# Reviewing an antibody interface on the UPF0225 protein BN692_00865

An arginine on one of the target's strands drew contacts from both chains of the starting antibody Fv. The target was the UPF0225 protein BN692_00865 from Betaproteobacteria. All structures and changes in binding described here were computed, not measured.

Target: MKKKKAPALCPCGSLLDYKDCCGRFHEKEPAPDALSLMKSRYSAFVKKDADYLLRTWHESTRPSVLDLSEPIKWLGLEIVSYESEGDSATVSFIARGKINGRAFQQVEKSRFVRENGLWFYVDGDVADEHA

Starting design: VH: EVQLVQSGAEVKKPGESLKISCKGSGYTSTNYDIGWVRQMPGKGLEWMGLINPEPSDAEYSPSFQGQVTISADKSITTAYLQWSSLKASDTAMYYCARLGGFHLSGRMSWGQGTLVTVSS VL: DIVMTQTPLSSPVTLGQPASISCRSSQSPNASMGSLLFSWLQQRPGQPPRLLIYEVSKKFSGVPDRFSGSGAGTDFTLKISRVEAEDVGVYYCMQARPFTMTFGGGTKVEIK

Backbone model:
Amino acid sequence: MKKKKAPALCPCGSLLDYKDCCGRFHEKEPAPDALSLMKSRYSAFVKKDADYLLRTWHESTRPSVLDLSEPIKWLGLEIVSYESEGDSATVSFIARGKINGRAFQQVEKSRFVRENGLWFYVDGDVADEHA
Amino acid sequence: EVQLVQSGAEVKKPGESLKISCKGSGYTSTNYDIGWVRQMPGKGLEWMGLINPEPSDAEYSPSFQGQVTISADKSITTAYLQWSSLKASDTAMYYCARLGGFHLSGRMSWGQGTLVTVSS
Amino acid sequence: DIVMTQTPLSSPVTLGQPASISCRSSQSPNASMGSLLFSWLQQRPGQPPRLLIYEVSKKFSGVPDRFSGSGAGTDFTLKISRVEAEDVGVYYCMQARPFTMTFGGGTKVEIK
């Protein structure tokens, strides 16, 4: 009994407890903006919450099946920029992880839209040239 | 732009060793895996394995584990595919490919291929 | 352990007519932060493979508009709206996993 679990901090990096941060959006209420949606979707990837990811995915680009079984150990999320105008937004970010001890990062500019008062992830441009 | 330039065609006899190369440019070598693909004459593409130049960890398809050695020299952005003892069945075209950002993006750049002919 | 099955194996097409190539996977493609890691490659006679379509439907740089990709679940399609002589070759579907790639068996497109 010497192993103590880290506090249930939100994976998004807010330093709040998960249940008071992204957990609200996973369980209780929709994310109020694209930035919150992006952070909560990252947290959902960490927690392997496929249902949240699929229901916040815009219908035009939503996969019919989402396989989250790969053993990714997510290490953090860095928001690079956020731009919002009306019912459209973009969030640029770096997500870092490991697979079998090998580190990687995903640099992406994600596009979001708001329809009927709800924000949805549409798609993103994954950067190839970032070092 | 990303470019992969492979070493020239090889004609070998069974039992000989061989090391072919894939030199990359236009990207930071430590951020990308290099994969190797075999295409036997008249056949489709077969995944052989990959290497991350830093820390030079190779991963192999089960069919090729123990059959070849994949290595890299990050200082010159070069990956290698190597046989200790060639067989006639190793006659094929061998391609290298740079896998898009940490191989998870699905983007790829391909080398021109190296034809290896092994015959008595 | 993923099996990628392409149909047809050969697609003879009249010049200027459409072609459609199907790929069925035994497992759905991996998703990486919302990006499905499923691609189409073209290999013209005597040439290395080249990327045509990535992330199911995104055209790679320099790929003509006549090529399009679509799909969901385990079923994916490459379409050529009007086949041209330069489109002759073998087409492969492909999906990526962390340390491996899986290719379909290939579909030969040729002018009849």

Numbering is sequential along each chain. Binder residues carry VH or VL, and residues without a prefix belong to the target.

That arginine, R102, formed a salt bridge with VH D33 and lay against VH N52 and VL F99. Elsewhere, VL M33 sat in an aromatic pocket lined by Y42, F45, W74 and F93. Each variant was built on the current lead, initially the starting design.

## VH H103N

VH H103, in CDR-H3, had no steady target contact. When asparagine was examined there, predicted binding was greatly enhanced, and the variant became the current lead.

The asparagine made no steady contact either. However, VH N31 gained packing with E129 and a backbone hydrogen bond with H130, which VH F102 also reached, while VL R97 lost D67. The benefit was probably indirect, perhaps through loop shape.

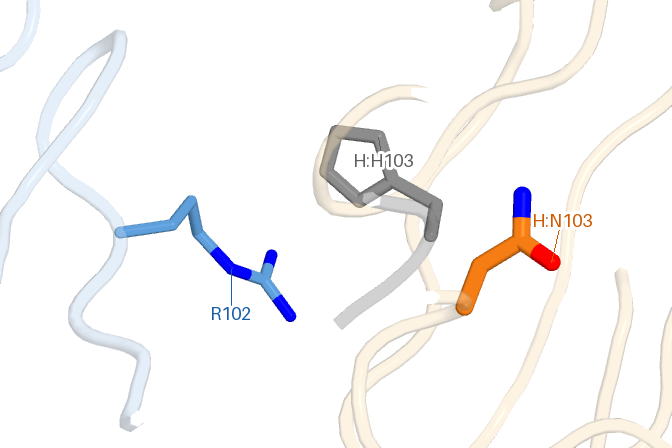
VH H103N near R102, with the old side chain gray, the new one orange and target residues blue. Only one of the repeated predictions is pictured each time, with dashes for its possible hydrogen bonds; the description keeps to bonds found in a majority of the models.

## VL N30Y

VL N30, in CDR-L1, rested against the loop residue L66. With tyrosine there, predicted binding went down, and the substitution was dropped.

The ring lay against E70 and I72 instead. The contacts alone did not explain why that exchange was unfavorable.

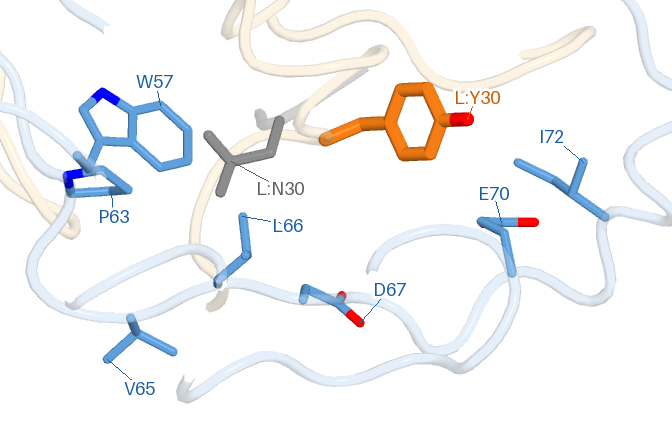
VL N30Y with L66, E70 and I72.

## VL N30D and VL A31F

VL N30 touched L66, while its neighbor VL A31 had no stable partner. The double substitution was predicted to come out ahead of the current lead, and replaced it.

The pose shifted. VL F31 settled against E70, I72, I99 and F104, while VL D30 only grazed D67, and VH D33 and VH N52 engaged R102. Covering that largely hydrophobic patch with a ring plausibly helped, although neither substitution was tested alone.

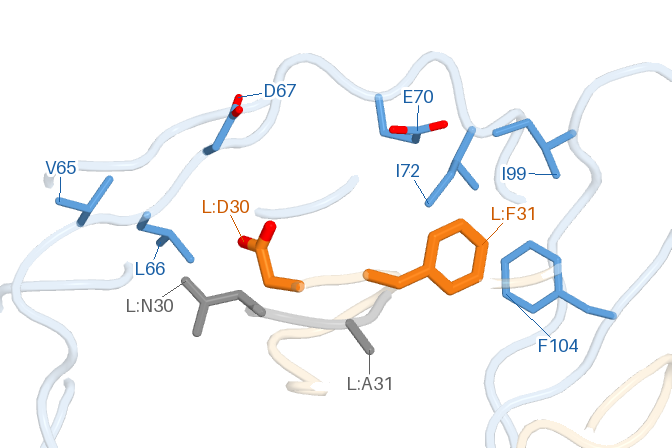
VL N30D and VL A31F with L66, D67, E70, I72, I99 and F104.

## VH N31D, VH G100N and VH L104R

VH N31 brushed E129, VH G100 had no steady contact, and VH L104 touched Q106 and shared a backbone hydrogen bond with Q105. Set against the current lead, this variant was a far weaker predicted binder and was discarded.

The complex could not be modelled reliably, so there were no new contacts to explain the loss.

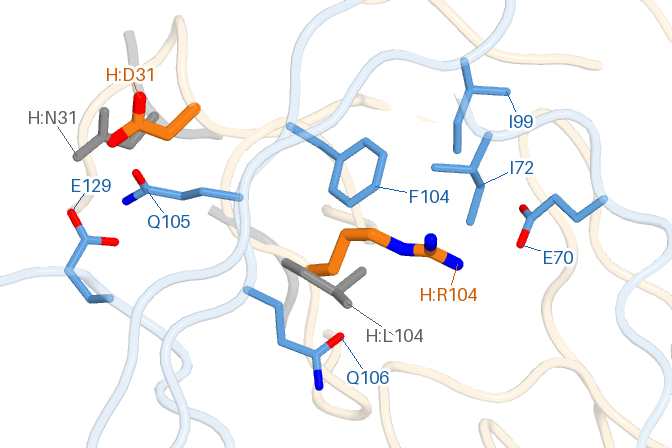
VH L104R and VH N31D with F104, Q105, Q106 and E129.

## VH N52W, VH G100N and VL D30M

VH N52 lay against R102, VH G100 lacked a partner, and VL D30 skimmed D67. Of the current lead and this variant, the better predicted binder was the variant, so all three substitutions were kept.

VH W52 stayed on R102, VH N100 just reached E129, and VL M30 packed against P63 and L66. An indole offers arginine a broad face, and methionine suits nonpolar neighbors better than aspartate does. Either could have contributed.

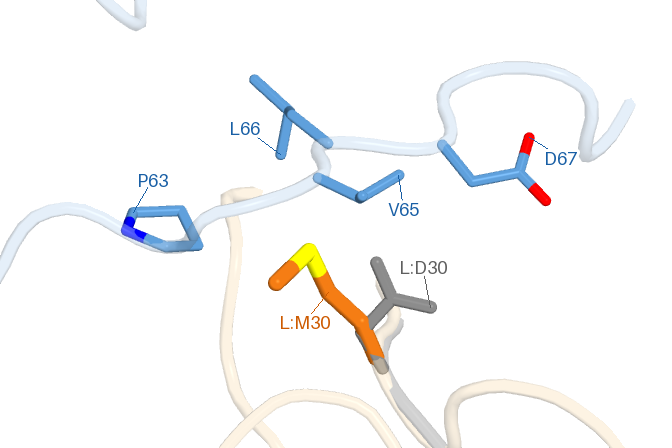
VL D30M with P63, V65, L66 and D67.

## VH L104R, VL S32G and VL F60Y

VH L104 now rested on F104, VL S32 hydrogen-bonded to Q106, and VL F60 made no lasting contact. Predicted affinity improved after these substitutions, and the variant became the current lead.

VH R104 kept the F104 contact despite approaching the like charge of R102. VL G32 lightly touched F45, I72, W74 and Q106, and VL Y60 remained unengaged. Glycine may have eased the fit beside the aromatic pocket, but its share was not isolated. With VH G100N and VH L104R both accepted, suspicion for their earlier joint loss fell on VH N31D, though the background had changed.

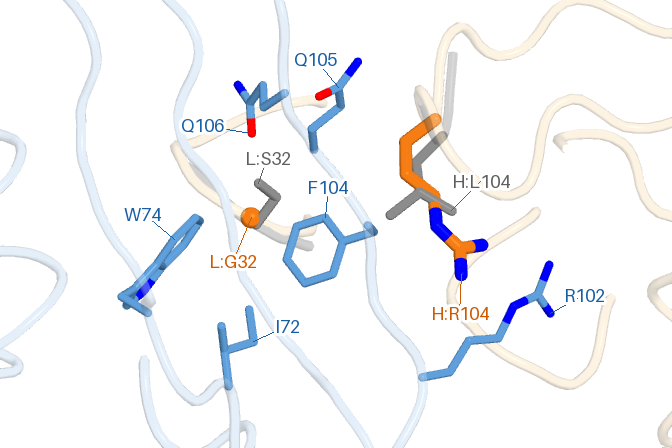
VL S32G and VH L104R with W74, R102, F104 and Q106.

## VH F102Y, VL F31G and VL K58R

VH F102 lay along A103, F104 and Q105, with a backbone hydrogen bond to Q105. VL F31 covered the hydrophobic patch, and VL K58 bonded to the G124 backbone and paired with D125. Predicted binding was greatly diminished by these substitutions, and the current lead stood.

VH Y102 and VL R58 preserved their contacts and added to them, but VL G31 merely grazed E70. Uncovering the patch was the likeliest cost.

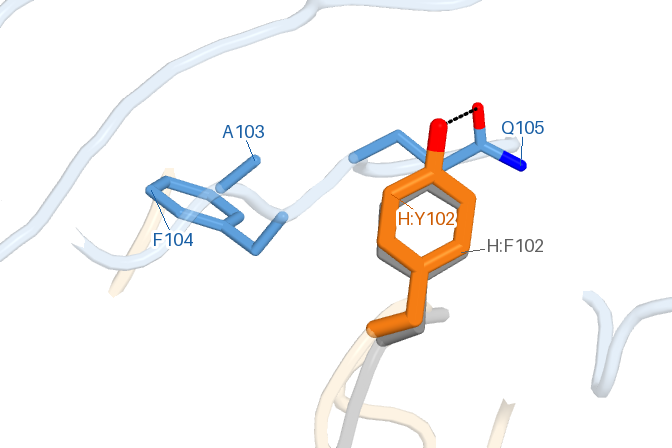
VH F102Y with A103, F104 and Q105.

## VH N103R, VH S105G and VL F31V

VH N103 by now hydrogen-bonded to Q105, VH S105 touched D128, and VL F31 occupied the patch. Predicted binding went down sharply, and nothing was carried forward.

In a shifted pose, VH R103 paired with E70 and touched F104, VH G105 had no steady partner, and VL V31 retained only E70. VH F102 lost its backbone bond to Q105. The new salt bridge apparently could not offset poorer packing and strand pairing.

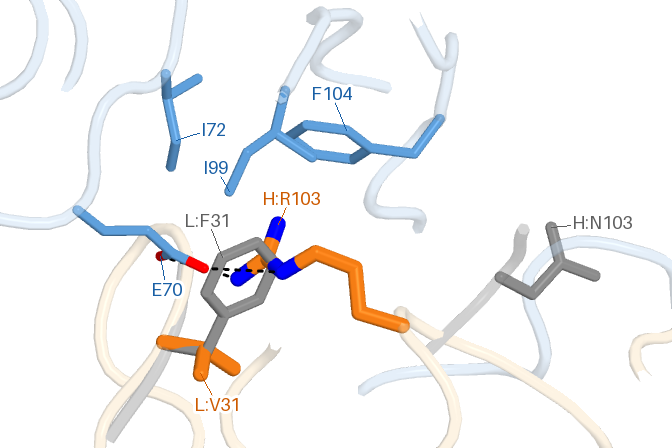
VH N103R and VL F31V with E70, I72, I99 and F104, the old binder laid onto the new pose.

## VH W52Q and VL G32N

VH W52 packed against R102, and VL G32 skimmed F45, I72, W74 and Q106. The variant was predicted to come out far behind the current lead and was set aside.

VH Q52 added a hydrogen bond to R102, and VL N32 met W74 and F104 and bonded to Q106. Yet VH N103 lost Q105 and VH R104 lost F104. The added side chain may have displaced CDR-H3, or the missing indole may have mattered.

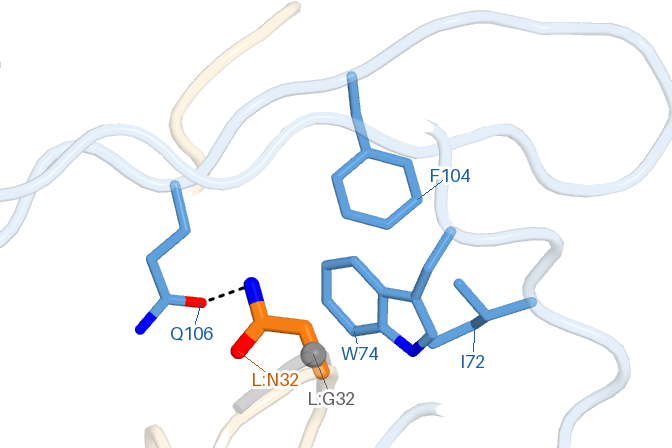
VL G32N with I72, W74, F104 and Q106.

## VH G101P and VL F99I

VH G101 brushed R102 and F104, while VL F99, in CDR-L3, lay against target I99, N100 and R102. Set against the current lead, the variant was a weaker predicted binder and was not kept.

VH P101 grazed R102, and VL I99 scarcely reached E70 and N100. VH N103 and VH R104 again lost Q105 and F104, respectively. Reduced aromatic packing or a stiffened CDR-H3 could have been responsible.

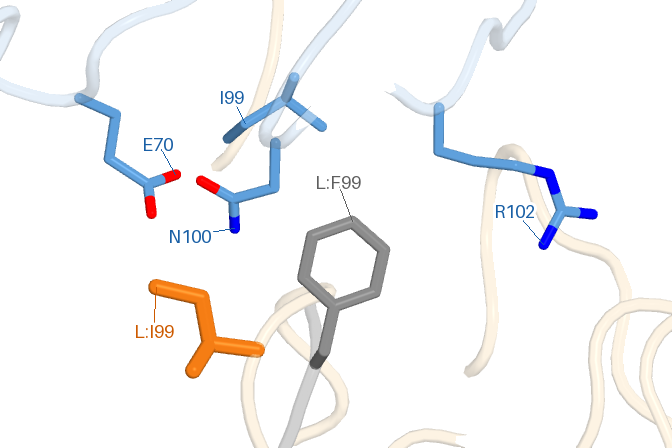
VL F99I with target E70, I99, N100 and R102.

## VH T28N, VH R107H and VL M30G

VH T28 had no steady contact, VH R107 formed a salt bridge with D128, and VL M30 covered P63 and L66. Of the two designs, the better predicted binder was the current lead, which stayed.

VH N28 remained unengaged, VH H107 traded the salt bridge for a hydrogen bond, and VL G30 only brushed E70. Lost charge pairing and lost loop packing were both plausible causes.

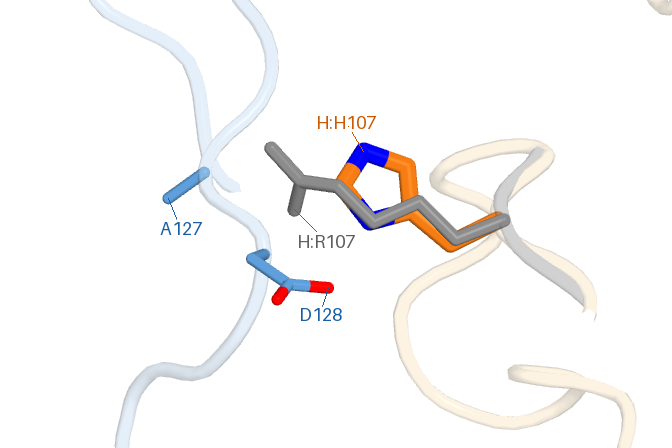
VH R107H with A127 and D128.

## VH G101P, VL M30Y and VL F31L

VH G101 skimmed R102 and F104, VL M30 touched P63 and L66, and VL F31 filled the patch. Predicted affinity after these substitutions was much reduced, and they were dropped.

VL Y30 kept both loop contacts, but VL L31 made only glancing ones and missed F104. VH P101 grazed R102, and VH F102 and VH N103 lost their hydrogen bonds to Q105. Leucine may have covered the patch poorly, and proline may have distorted CDR-H3.

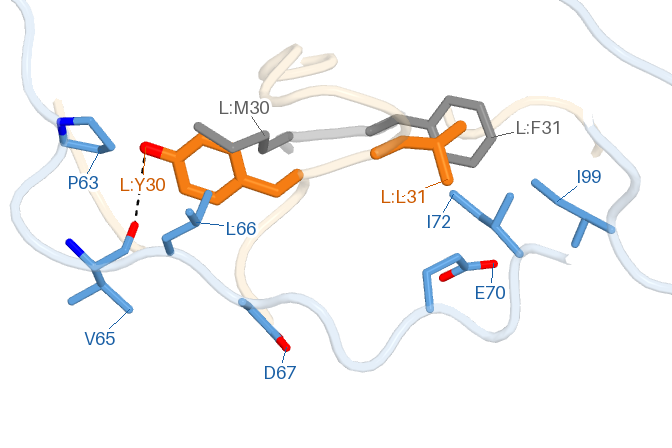
VL M30Y and VL F31L with P63, L66, E70, I72 and I99.

## VH F102L, VL G34F and VL P98I

VH F102 lay along A103 to Q105, VL G34 lightly touched F45 and W57, and VL P98 had no stable partner. Modelled binding was greatly diminished, leaving the current lead in place.

VL F34 reached M38, R41, F45, W57, F93 and Y121, while VL I98 made only faint contacts. VH L102 lost A103, VL M30 lost P63 and VL F31 lost I72. The bulky new ring may have levered CDR-L1 out of position.

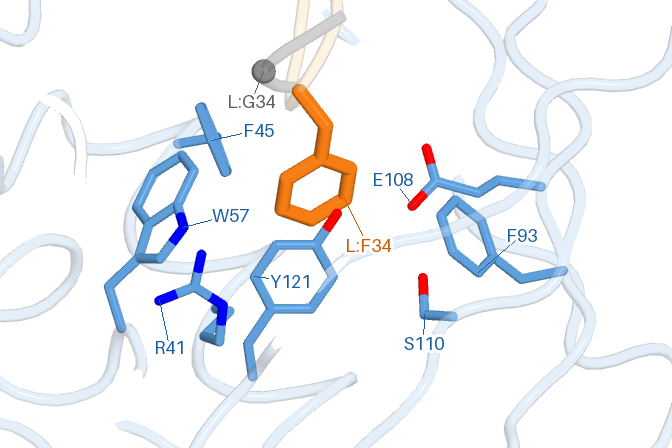
VL G34F with R41, F45, W57, F93 and Y121.

## VH R107N, VL F31W and VL G34M

VH R107 paired with D128, VL F31 sat on the patch, and VL G34 brushed F45 and W57. Computed binding went down steeply, and the variant was discarded.

VH N107 hydrogen-bonded to D128 without a salt bridge. VL W31 bonded to E70 but lost I99, and VL M34 reached R41, F45, W57 and Y121. VH F102 left Q105 for I99 and R102, suggesting that extra bulk in CDR-L1 disturbed the strand pairing.

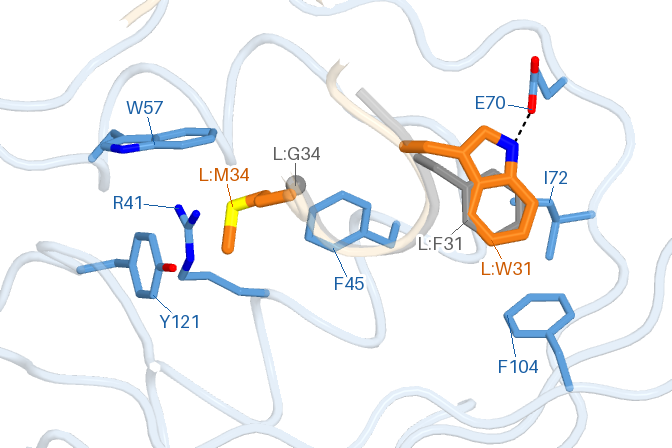
VL F31W and VL G34M with F45, W57, E70, I72 and F104.

## VH S105R, VL F31L and VL R97K

VH S105 touched D128, VL F31 covered the patch, and VL R97 paired with E70. The variant was predicted to fall far behind the current lead and was not adopted.

VH R105 gained a salt bridge with E108, and VL K97 kept the one with E70. However, VL L31 missed I72, and both VH F102 and VH R104 came off F104. Looser hydrophobic packing probably outweighed the added charge pair.

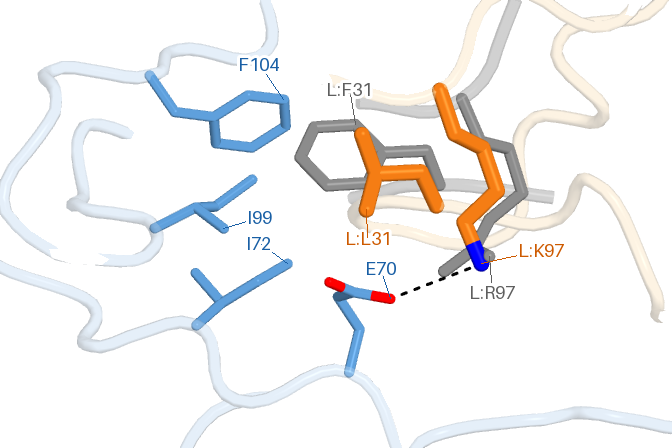
VL F31L and VL R97K with E70, I72, I99 and F104.

## VL M33F

VL M33 packed among Y42, F45, W74 and F93, its backbone hydrogen-bonded to Q106. Set against the current lead, the phenylalanine variant was a weaker predicted binder, so methionine stayed.

The ring kept the aromatic contacts and added packing with A95 and Q106, but the backbone bond disappeared, as did the bonds from VL S35 to Q106 and VH N103 to Q105. Flexible methionine probably filled the pocket with less disturbance to its rim.

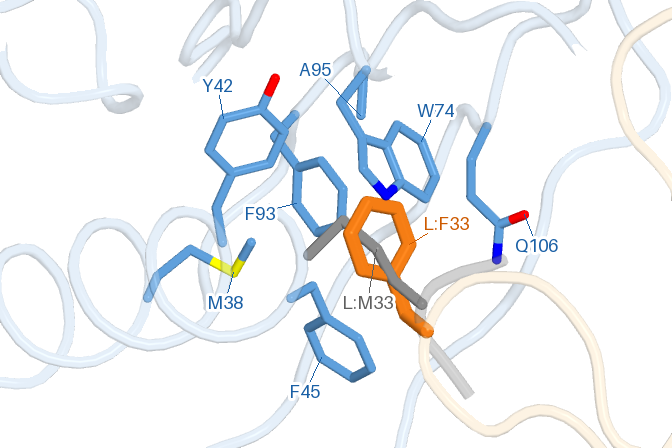
VL M33F with Y42, F45, W74, F93, A95 and Q106.

## The resulting design and what the target favored

The best design carried VH N52W, VH G100N, VH H103N and VH L104R, with VL N30M, VL A31F, VL S32G and VL F60Y. It was predicted to bind far better than the start, with a confidently modelled interface.

Final design: VH: EVQLVQSGAEVKKPGESLKISCKGSGYTSTNYDIGWVRQMPGKGLEWMGLIWPEPSDAEYSPSFQGQVTISADKSITTAYLQWSSLKASDTAMYYCARLNGFNRSGRMSWGQGTLVTVSS VL: DIVMTQTPLSSPVTLGQPASISCRSSQSPMFGMGSLLFSWLQQRPGQPPRLLIYEVSKKYSGVPDRFSGSGAGTDFTLKISRVEAEDVGVYYCMQARPFTMTFGGGTKVEIK

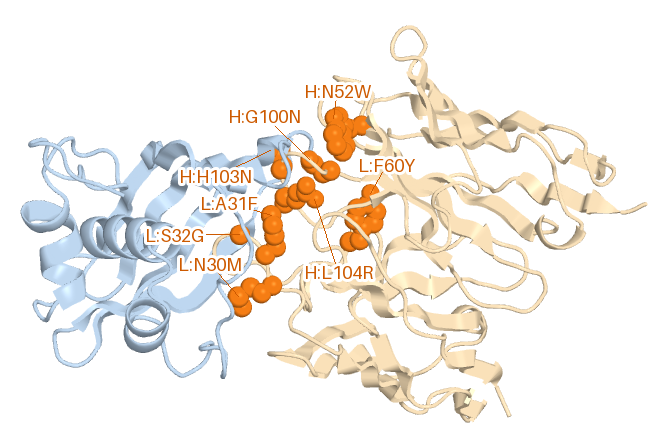
The final complex, with the target pale blue, the binder pale orange and side chains that differ from the start as orange spheres.

In CDR-L1, the predictions favored phenylalanine at VL 31 against I72, I99 and F104. Every variant that replaced it fared far worse, although each carried other substitutions. They also favored methionine over phenylalanine at VL 33 in the aromatic pocket and, less directly, methionine at VL 30 against P63 and L66.

In CDR-H3, asparagine at VH 103 was the only gain isolated to one substitution. The favored arrangement paired the VH F102 backbone with Q105 and surrounded R102 with acidic VH D33 and aromatic VH W52 and VL F99. It also set positive VH R107, VL K58 and VL R97 against D128, D125 and E70, respectively.

On the evidence of combined substitutions, the predictions argued against proline at VH 101 and against enlarging the glycines at VL 32 and VL 34. Above all, they disfavored new contacts gained at the expense of the packing around F104 or the hydrogen bonds to Q105.